The target is cysteine dioxygenase from Thermomonosporaceae.

Target sequence: MVPDLTMRGQDDPHGRTITARPPTVGQLAARVRDLAARPSDWWRRVVFDDAGPVHVPLDAPDGVRLWLTTWPPGHGATVHGQVSTLLAGELAEVAIAADGVTERPLRANRVRVHGGPQTLTNPGPAFAVSLHAA

Starting nanobody, numbered sequentially along the chain: EVQLVESGGGLVQAGGSLRLSCAASGFTFSDHAMGWYRQAPGKQRVVVASILKNDFTLYPDSVKGRFTISRDNAKNTVYLQMNSLKPEDTAVYYCAKLSRKTWRIDHWGQGTQVTVSS

Folding the sequences together gives this model.
């Protein structure tokens, strides 16, 4: 594979300055969407452990963090990514509230954007798998 | 008729522990999230623990690491283990049933007083 040529500072092959910029939320969402559409690129990296969620990092361009999380039934965790999508099984976002618990199911293969940490649980009977980016 | 009956409250010294129980009847217990809430005099009622039907637990930061909610679906009972109690934990503690569809509280127990002395 040809390496991604990242120009730093004032060094531009065409005489222009190129700086490495952190990815936008839109760029993260597009990458997550594209990877989710190609199971052959991630399914072998999935790790199942009945003891709790497992977070498996994936190769990503500079400045992007990608990872898979597997979720045993009934387990949860707080995740800190800016973007996520549900790849398999069921997940729901839950939050404690003064008058109960809010629950928002994730839609399969729909990219979600987050303003902060999320608490997710697996309410279903099978393992769930999700993809995250920051 | 939905019934929630709390027990286990009382007077305890700071640093001590108490275990609250809530016996539930009149509904399919395993289908519902349950919670423990507390209300100090002059304060609003606030959540201290919730447990989902898939046994996942949620806590506010003020009690995380000190309080543990658990449930026993065979006995239709929800518990609150309270450790390292502080005077600010003094309150009436209520068992709560959350509705299956809306996840809002639809029934409260009568409450049990917990008093933590310094």

All structures and binding outcomes here are computed predictions, with no experimental measurements behind them.

## Candidate 1

F56R and I105V together are predicted to be deleterious. In the parent sequence, CDR2 residue Phe56 rests against target His75, Gly76, Val94, Thr119 and Thr121, while CDR3 residue Ile105 touches target Asp99 and shares a backbone hydrogen bond with it. The candidate has no reliable binding pose, so its contacts are unknown, and neither substitution is kept.

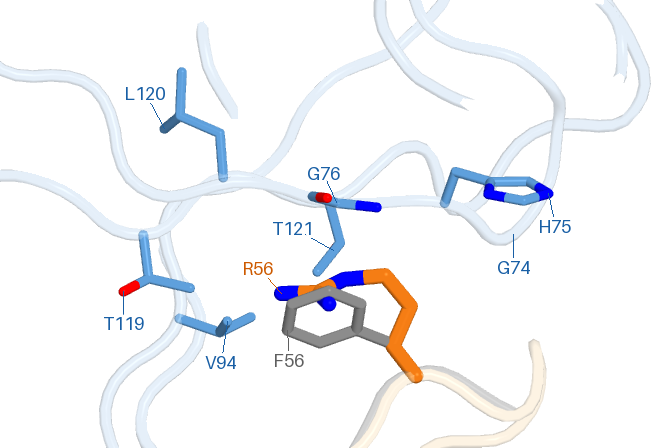
F56R overlaid on the parent's pose, with the old side chain gray, the new one orange and target residues, including His75, Val94 and Thr119, blue. The close-ups each come from a single predicted structure, whose polar contacts are dashed; the text counts only contacts that most of the models share.

## Candidate 2

With S50M and L58W, both in CDR2, the modelled interaction gets weaker. The parent's Ser50 and Leu58 both touch target Ile96, and Leu58 also reaches target Val94 and Val101. Two larger side chains may crowd this hydrophobic patch, though the candidate cannot be placed well enough to tell.

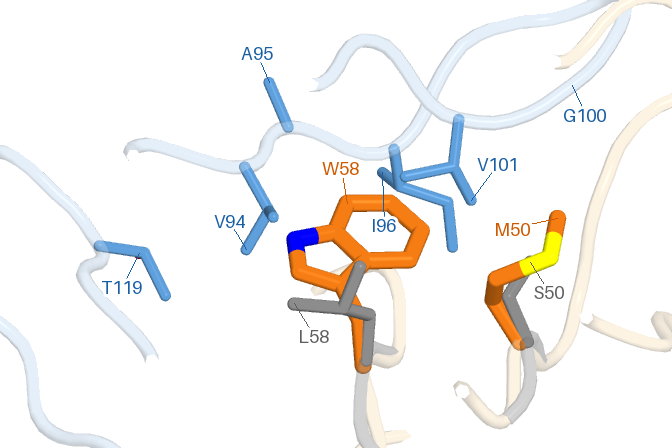
S50M and L58W overlaid on the parent's pose, near target Val94, Ile96 and Val101.

## Candidate 3

Pairing N54F with I105N is predicted to be deleterious. Binder Asn54, in CDR2, lies against target Gly74 and Pro123 and hydrogen-bonds to the backbone of target Asn122. A phenylalanine side chain cannot make that bond, and asparagine at 105 puts a polar group where isoleucine meets target Asp99. Either change could matter, and the new pose is uncertain.

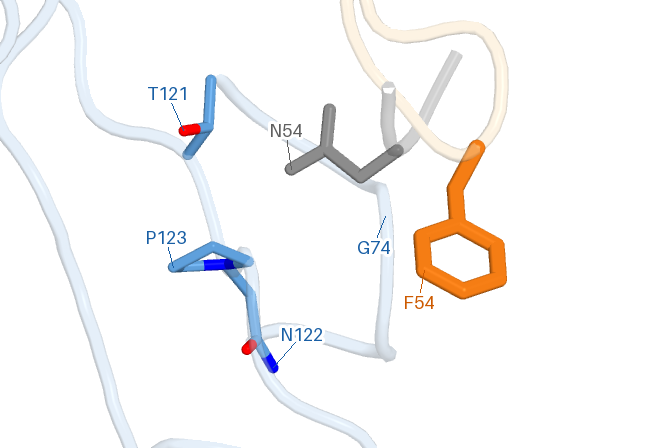
N54F overlaid on the parent's pose, beside target Gly74, Asn122 and Pro123.

## Candidate 4

L58W alone weakens the modelled interaction, so it needs no help from S50M to do harm. Leucine fits against target Val94, Ile96 and Val101, whereas tryptophan yields no dependable pose. Both are hydrophobic, which suggests that size and shape matter here.

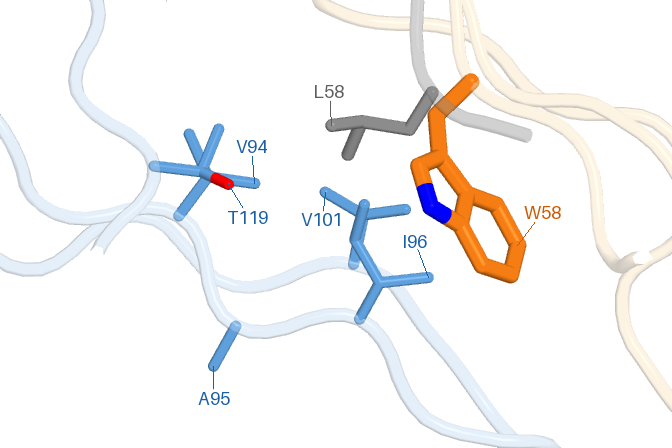
L58W beside target Val94, Ile96 and Val101.

## Candidate 5

D55G, in CDR2, is predicted to be beneficial. Neither aspartate nor glycine makes lasting contact with the target, but neighboring binder Asn54 gains a hydrogen bond to the backbone of target Gly74. Glycine allows backbone angles that other residues resist, so it may help the loop settle. This candidate becomes the parent sequence.

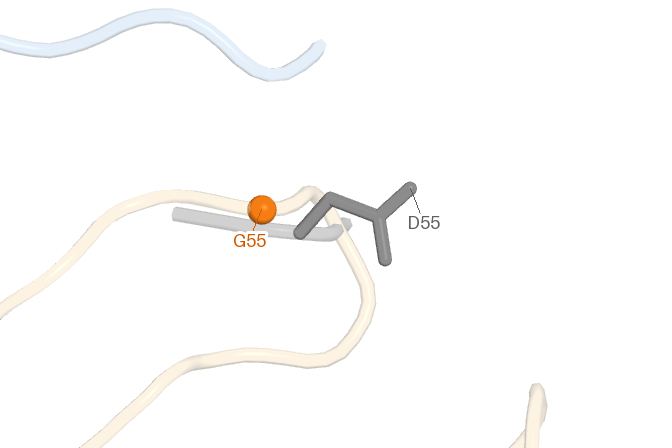
D55G, with no target residue close enough to be drawn.

## Candidate 6

When L58W is combined with L98H, the modelled interaction gets much weaker. The parent's Leu58 covers the patch around target Ile96, and its CDR3 residue Leu98 meets target Gly100 and Val101. No trustworthy pose emerges. Polar histidine may suit that surface poorly, but its effect cannot be separated from that of the already unfavorable tryptophan.

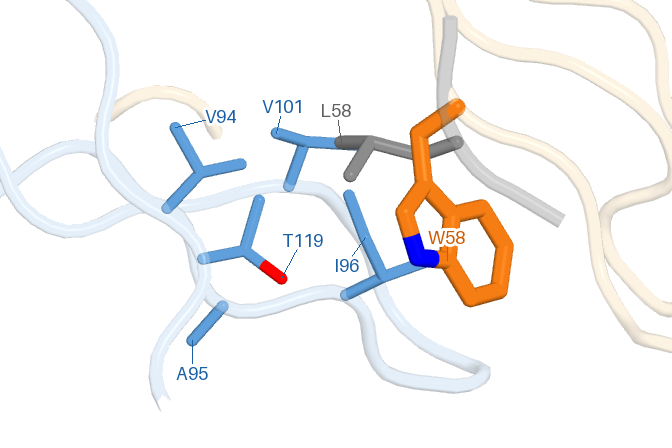
L58W with target Val94, Ala95, Ile96 and Val101.

## Candidate 7

F56Y plus W103G is predicted to be strongly beneficial. Binder Tyr56 keeps the ring's contacts with target Gly76, Val94 and Thr119 and, relative to this parent, adds His75 and Thr121. In CDR3, Gly103 gives up tryptophan's packing against target Val94, Val101 and Glu103 but retains the backbone hydrogen bond with Val101.

Elsewhere, binder Asn54 switches its hydrogen bond from the backbone of target Gly74 to that of Asn122, and binder Leu58 loses touch with target Val101. The gain could reflect a better seated ring, relief from bulk at 103, or both. Both substitutions are carried forward.

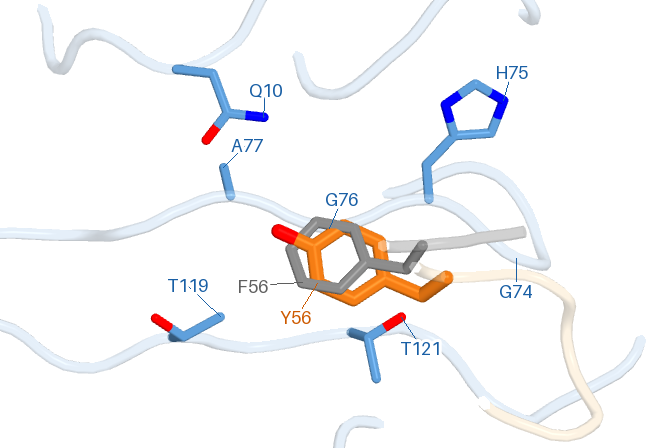
F56Y among target His75, Gly76, Thr119 and Thr121.

## Candidate 8

Y56R makes the modelled interaction much weaker. The parent's tyrosine spreads across target His75, Gly76, Val94, Thr119 and Thr121, while the arginine variant cannot be positioned reliably. This surface probably suits a flat aromatic ring better than a flexible, charged chain.

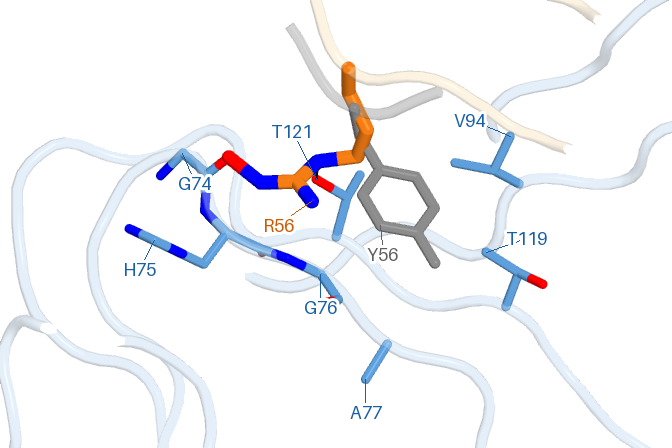
Y56R near target His75, Gly76, Val94 and Thr121.

## Candidate 9

Together, L58F and L98Q are predicted to be strongly deleterious. Binder Leu58 sits on target Val94 and Ile96, and binder Leu98 on target Gly100 and Val101. The new contacts are unresolved, but a rigid ring may fit the first site poorly, and a polar amide may be unwelcome at the second.

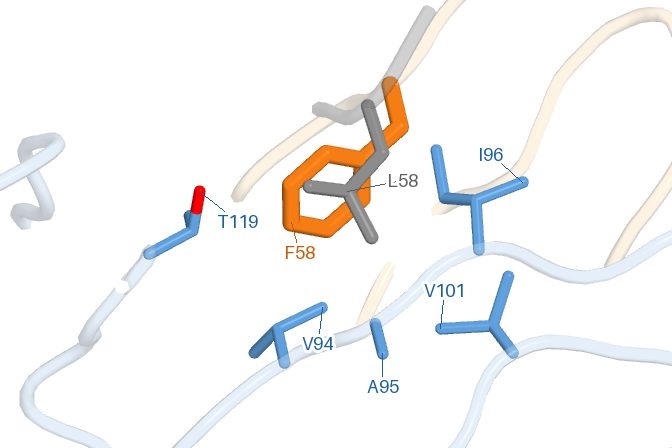
L58F next to target Val94, Ala95 and Ile96.

## Candidate 10

With L58N alone, the modelled interaction gets much weaker. Asparagine still touches target Ile96 but loses Val94. Binder Ser50 and Leu52 also lose contact with target Ile96 and Val101, respectively, and framework Tyr37 trades its hydrogen bond to target Gly100 for contact with Ala98. Asparagine is close to leucine in size, so this position appears to need hydrophobic character as well as fit.

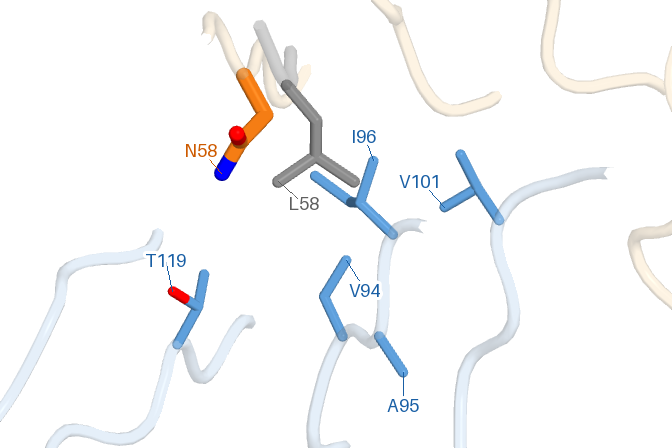
L58N facing target Val94, Ile96 and Val101.

## Candidate 11

The combination of S50R and Y56L is predicted to be strongly deleterious. It replaces a small serine beside target Ile96 with a long, charged residue and removes the ring lying over target His75 and Gly76. Crowding and lost aromatic packing are both plausible causes, with no credible pose to distinguish them.

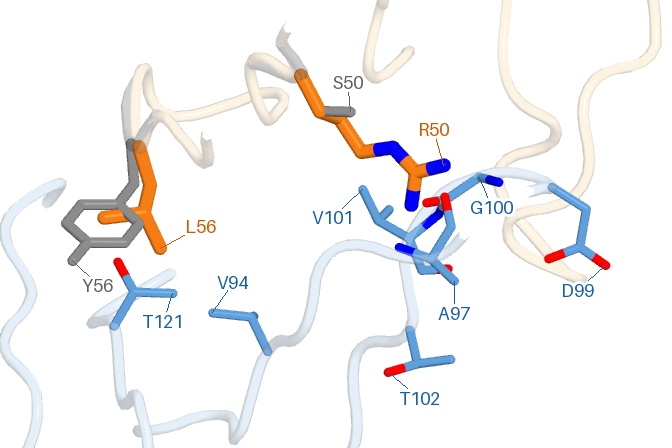
S50R and Y56L overlaid on the parent's pose, with target Val94, Asp99, Val101 and Thr121.

## Candidate 12

S50L and L98H leave the modelled interaction far weaker. In the parent, Ser50 touches target Ile96 and Leu98 touches target Gly100 and Val101; the candidate's placement is uncertain. Leucine may be too large at 50, or histidine too polar at 98, but neither is tested alone.

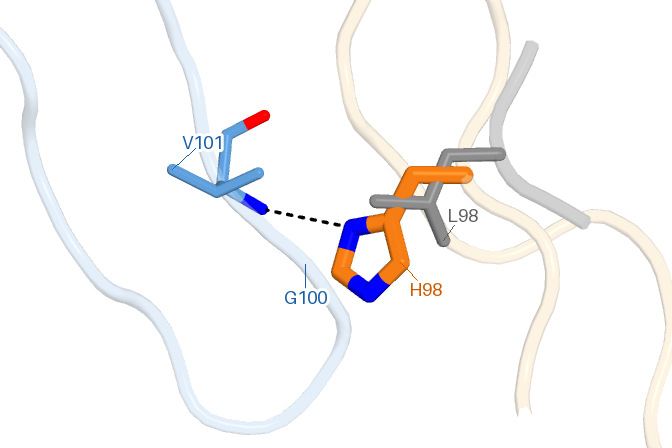
L98H beside target Gly100 and Val101.

## Candidate 13

N54F with Y56F is predicted to be deleterious. Binder Phe54 still meets target Gly74 and Pro123 but lacks the parent's hydrogen bonds to target Thr121 and the Asn122 backbone. Binder Phe56 loses target His75 and Val94. Nearby, binder Leu52 also loses Val94, while binder Leu58 regains target Val101. The missing hydrogen bonds are a plausible cost, though both substitutions may contribute.

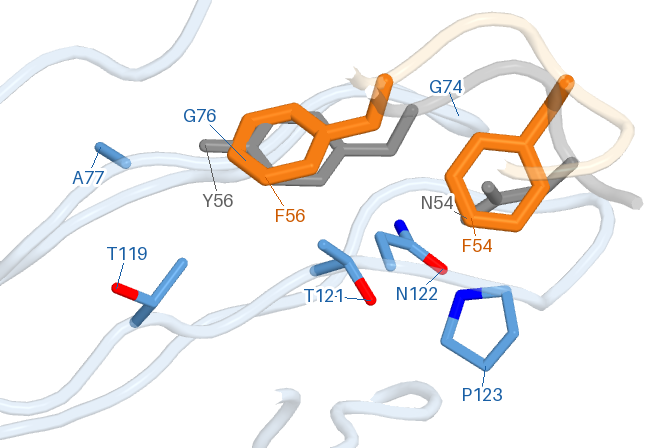
N54F and Y56F with target Gly74, Thr121, Asn122 and Pro123.

## Candidate 14

With T57G and G103K, the modelled interaction gets stronger. CDR2 position 57 has no persistent target contact before or after. Binder Lys103 keeps the backbone hydrogen bond with target Val101 and adds packing against it, perhaps through the hydrocarbon part of its side chain.

Binder Tyr37 gains a hydrogen bond to the backbone of target Ala98, and binder Leu58 reaches target Ala95, although binder Tyr56 loses target Val94. Added packing, a more flexible CDR2, or both could be responsible. The pair enters the parent sequence.

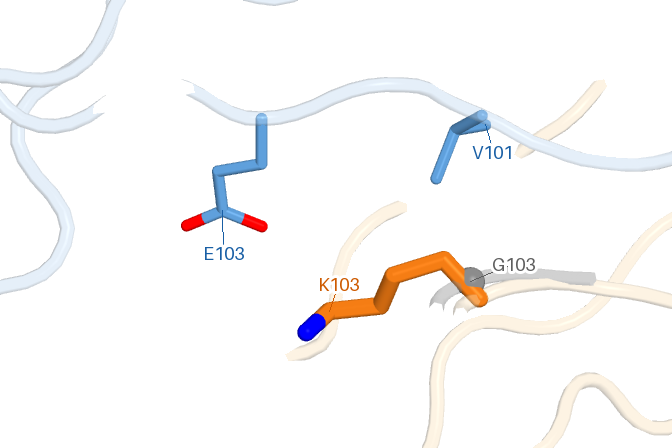
G103K alongside target Val101 and Glu103.

## Candidate 15

R104K and I105V, both in CDR3, are predicted to be neutral together. Binder Arg104 only grazes target Asp99 and Gly100, whereas Lys104 rests against Asp99. The shorter Val105 loses its packing there but keeps the backbone hydrogen bond. These small shifts may cancel, and the parent sequence stays.

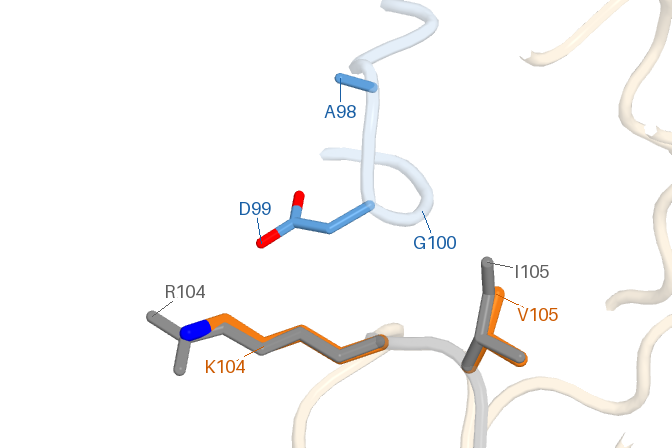
R104K and I105V near target Ala98, Asp99 and Gly100.

## Candidate 16

L58W paired with K103L greatly weakens the modelled interaction. The parent's Leu58 contacts target Val94, Ala95 and Ile96, and its Lys103 lies along target Val101. No convincing pose is found for the candidate. Tryptophan is the likelier cause, since it is unfavorable alone in candidate 4.

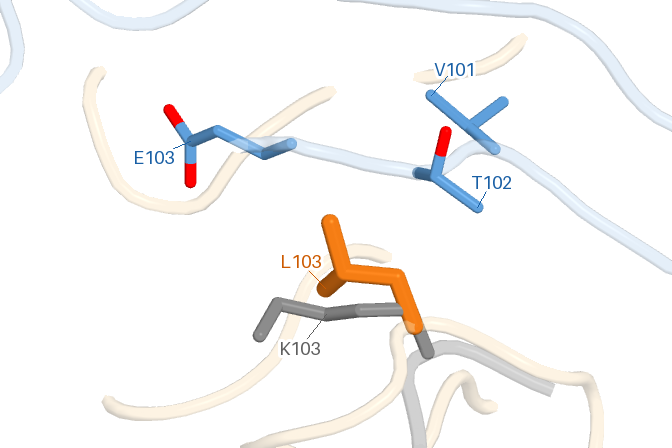
K103L beside target Val101, Thr102 and Glu103.

## Candidate 17

Y56F with K103L is predicted to be neutral. Binder Phe56 keeps tyrosine's contacts and adds target Val94. Binder Leu103 preserves the backbone bond and packing with target Val101 and also touches target Glu103. This suggests that the tyrosine hydroxyl and the lysine charge are dispensable, and points again to L58W in candidate 16. The parent sequence is retained.

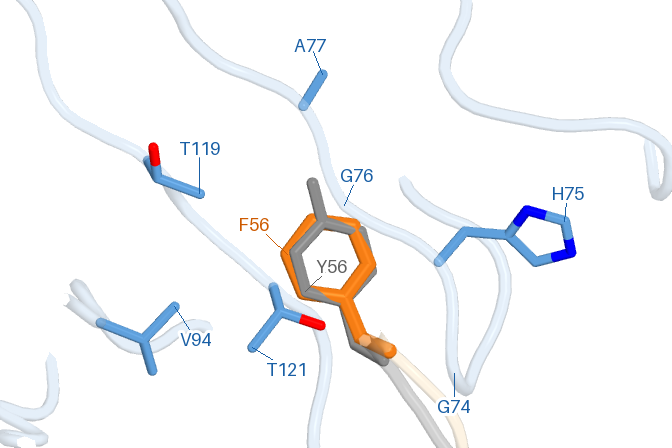
Y56F against target His75, Gly76, Val94, Thr119 and Thr121.

## The resulting design

Candidate 14 is the best overall, carrying D55G, F56Y, T57G and W103K relative to the start. Its modelled interaction is much stronger than the starting nanobody's, and its interface is predicted with confidence.

Final sequence: EVQLVESGGGLVQAGGSLRLSCAASGFTFSDHAMGWYRQAPGKQRVVVASILKNGYGLYPDSVKGRFTISRDNAKNTVYLQMNSLKPEDTAVYYCAKLSRKTKRIDHWGQGTQVTVSS

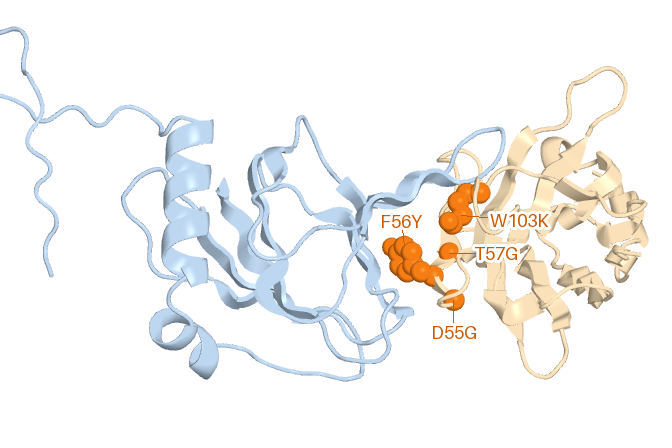
The final complex, with the target pale blue, the binder pale orange and side chains that differ from the start as orange spheres.

## What the predictions favor

The predictions favor leucine at binder position 58, against target Val94, Ala95 and Ile96, and an aromatic ring at 56, either tyrosine or phenylalanine, over target His75, Gly76, Thr119 and Thr121. Paired substitutions give less direct support for a hydrogen-bonding asparagine at binder position 54, a small serine at 50 and a nonpolar leucine at 98. Binder Tyr37, Val47 and Leu52 also contact the target but are never varied.

In CDR3, positions 103 and 105 bond through their backbones to target Val101 and Asp99, which may explain their tolerance of some side-chain changes. The best-ranked designs have lysine or leucine at 103, isoleucine or valine at 105, and glycines flanking the ring at 56, although only Gly55 is tested alone.

The clearest things to avoid are tryptophan or asparagine at 58 and arginine at 56. On the weaker evidence of pairs, the predictions also disfavor larger residues at 50, phenylalanine at 54 or 58, leucine at 56, and polar residues at 98 or 105.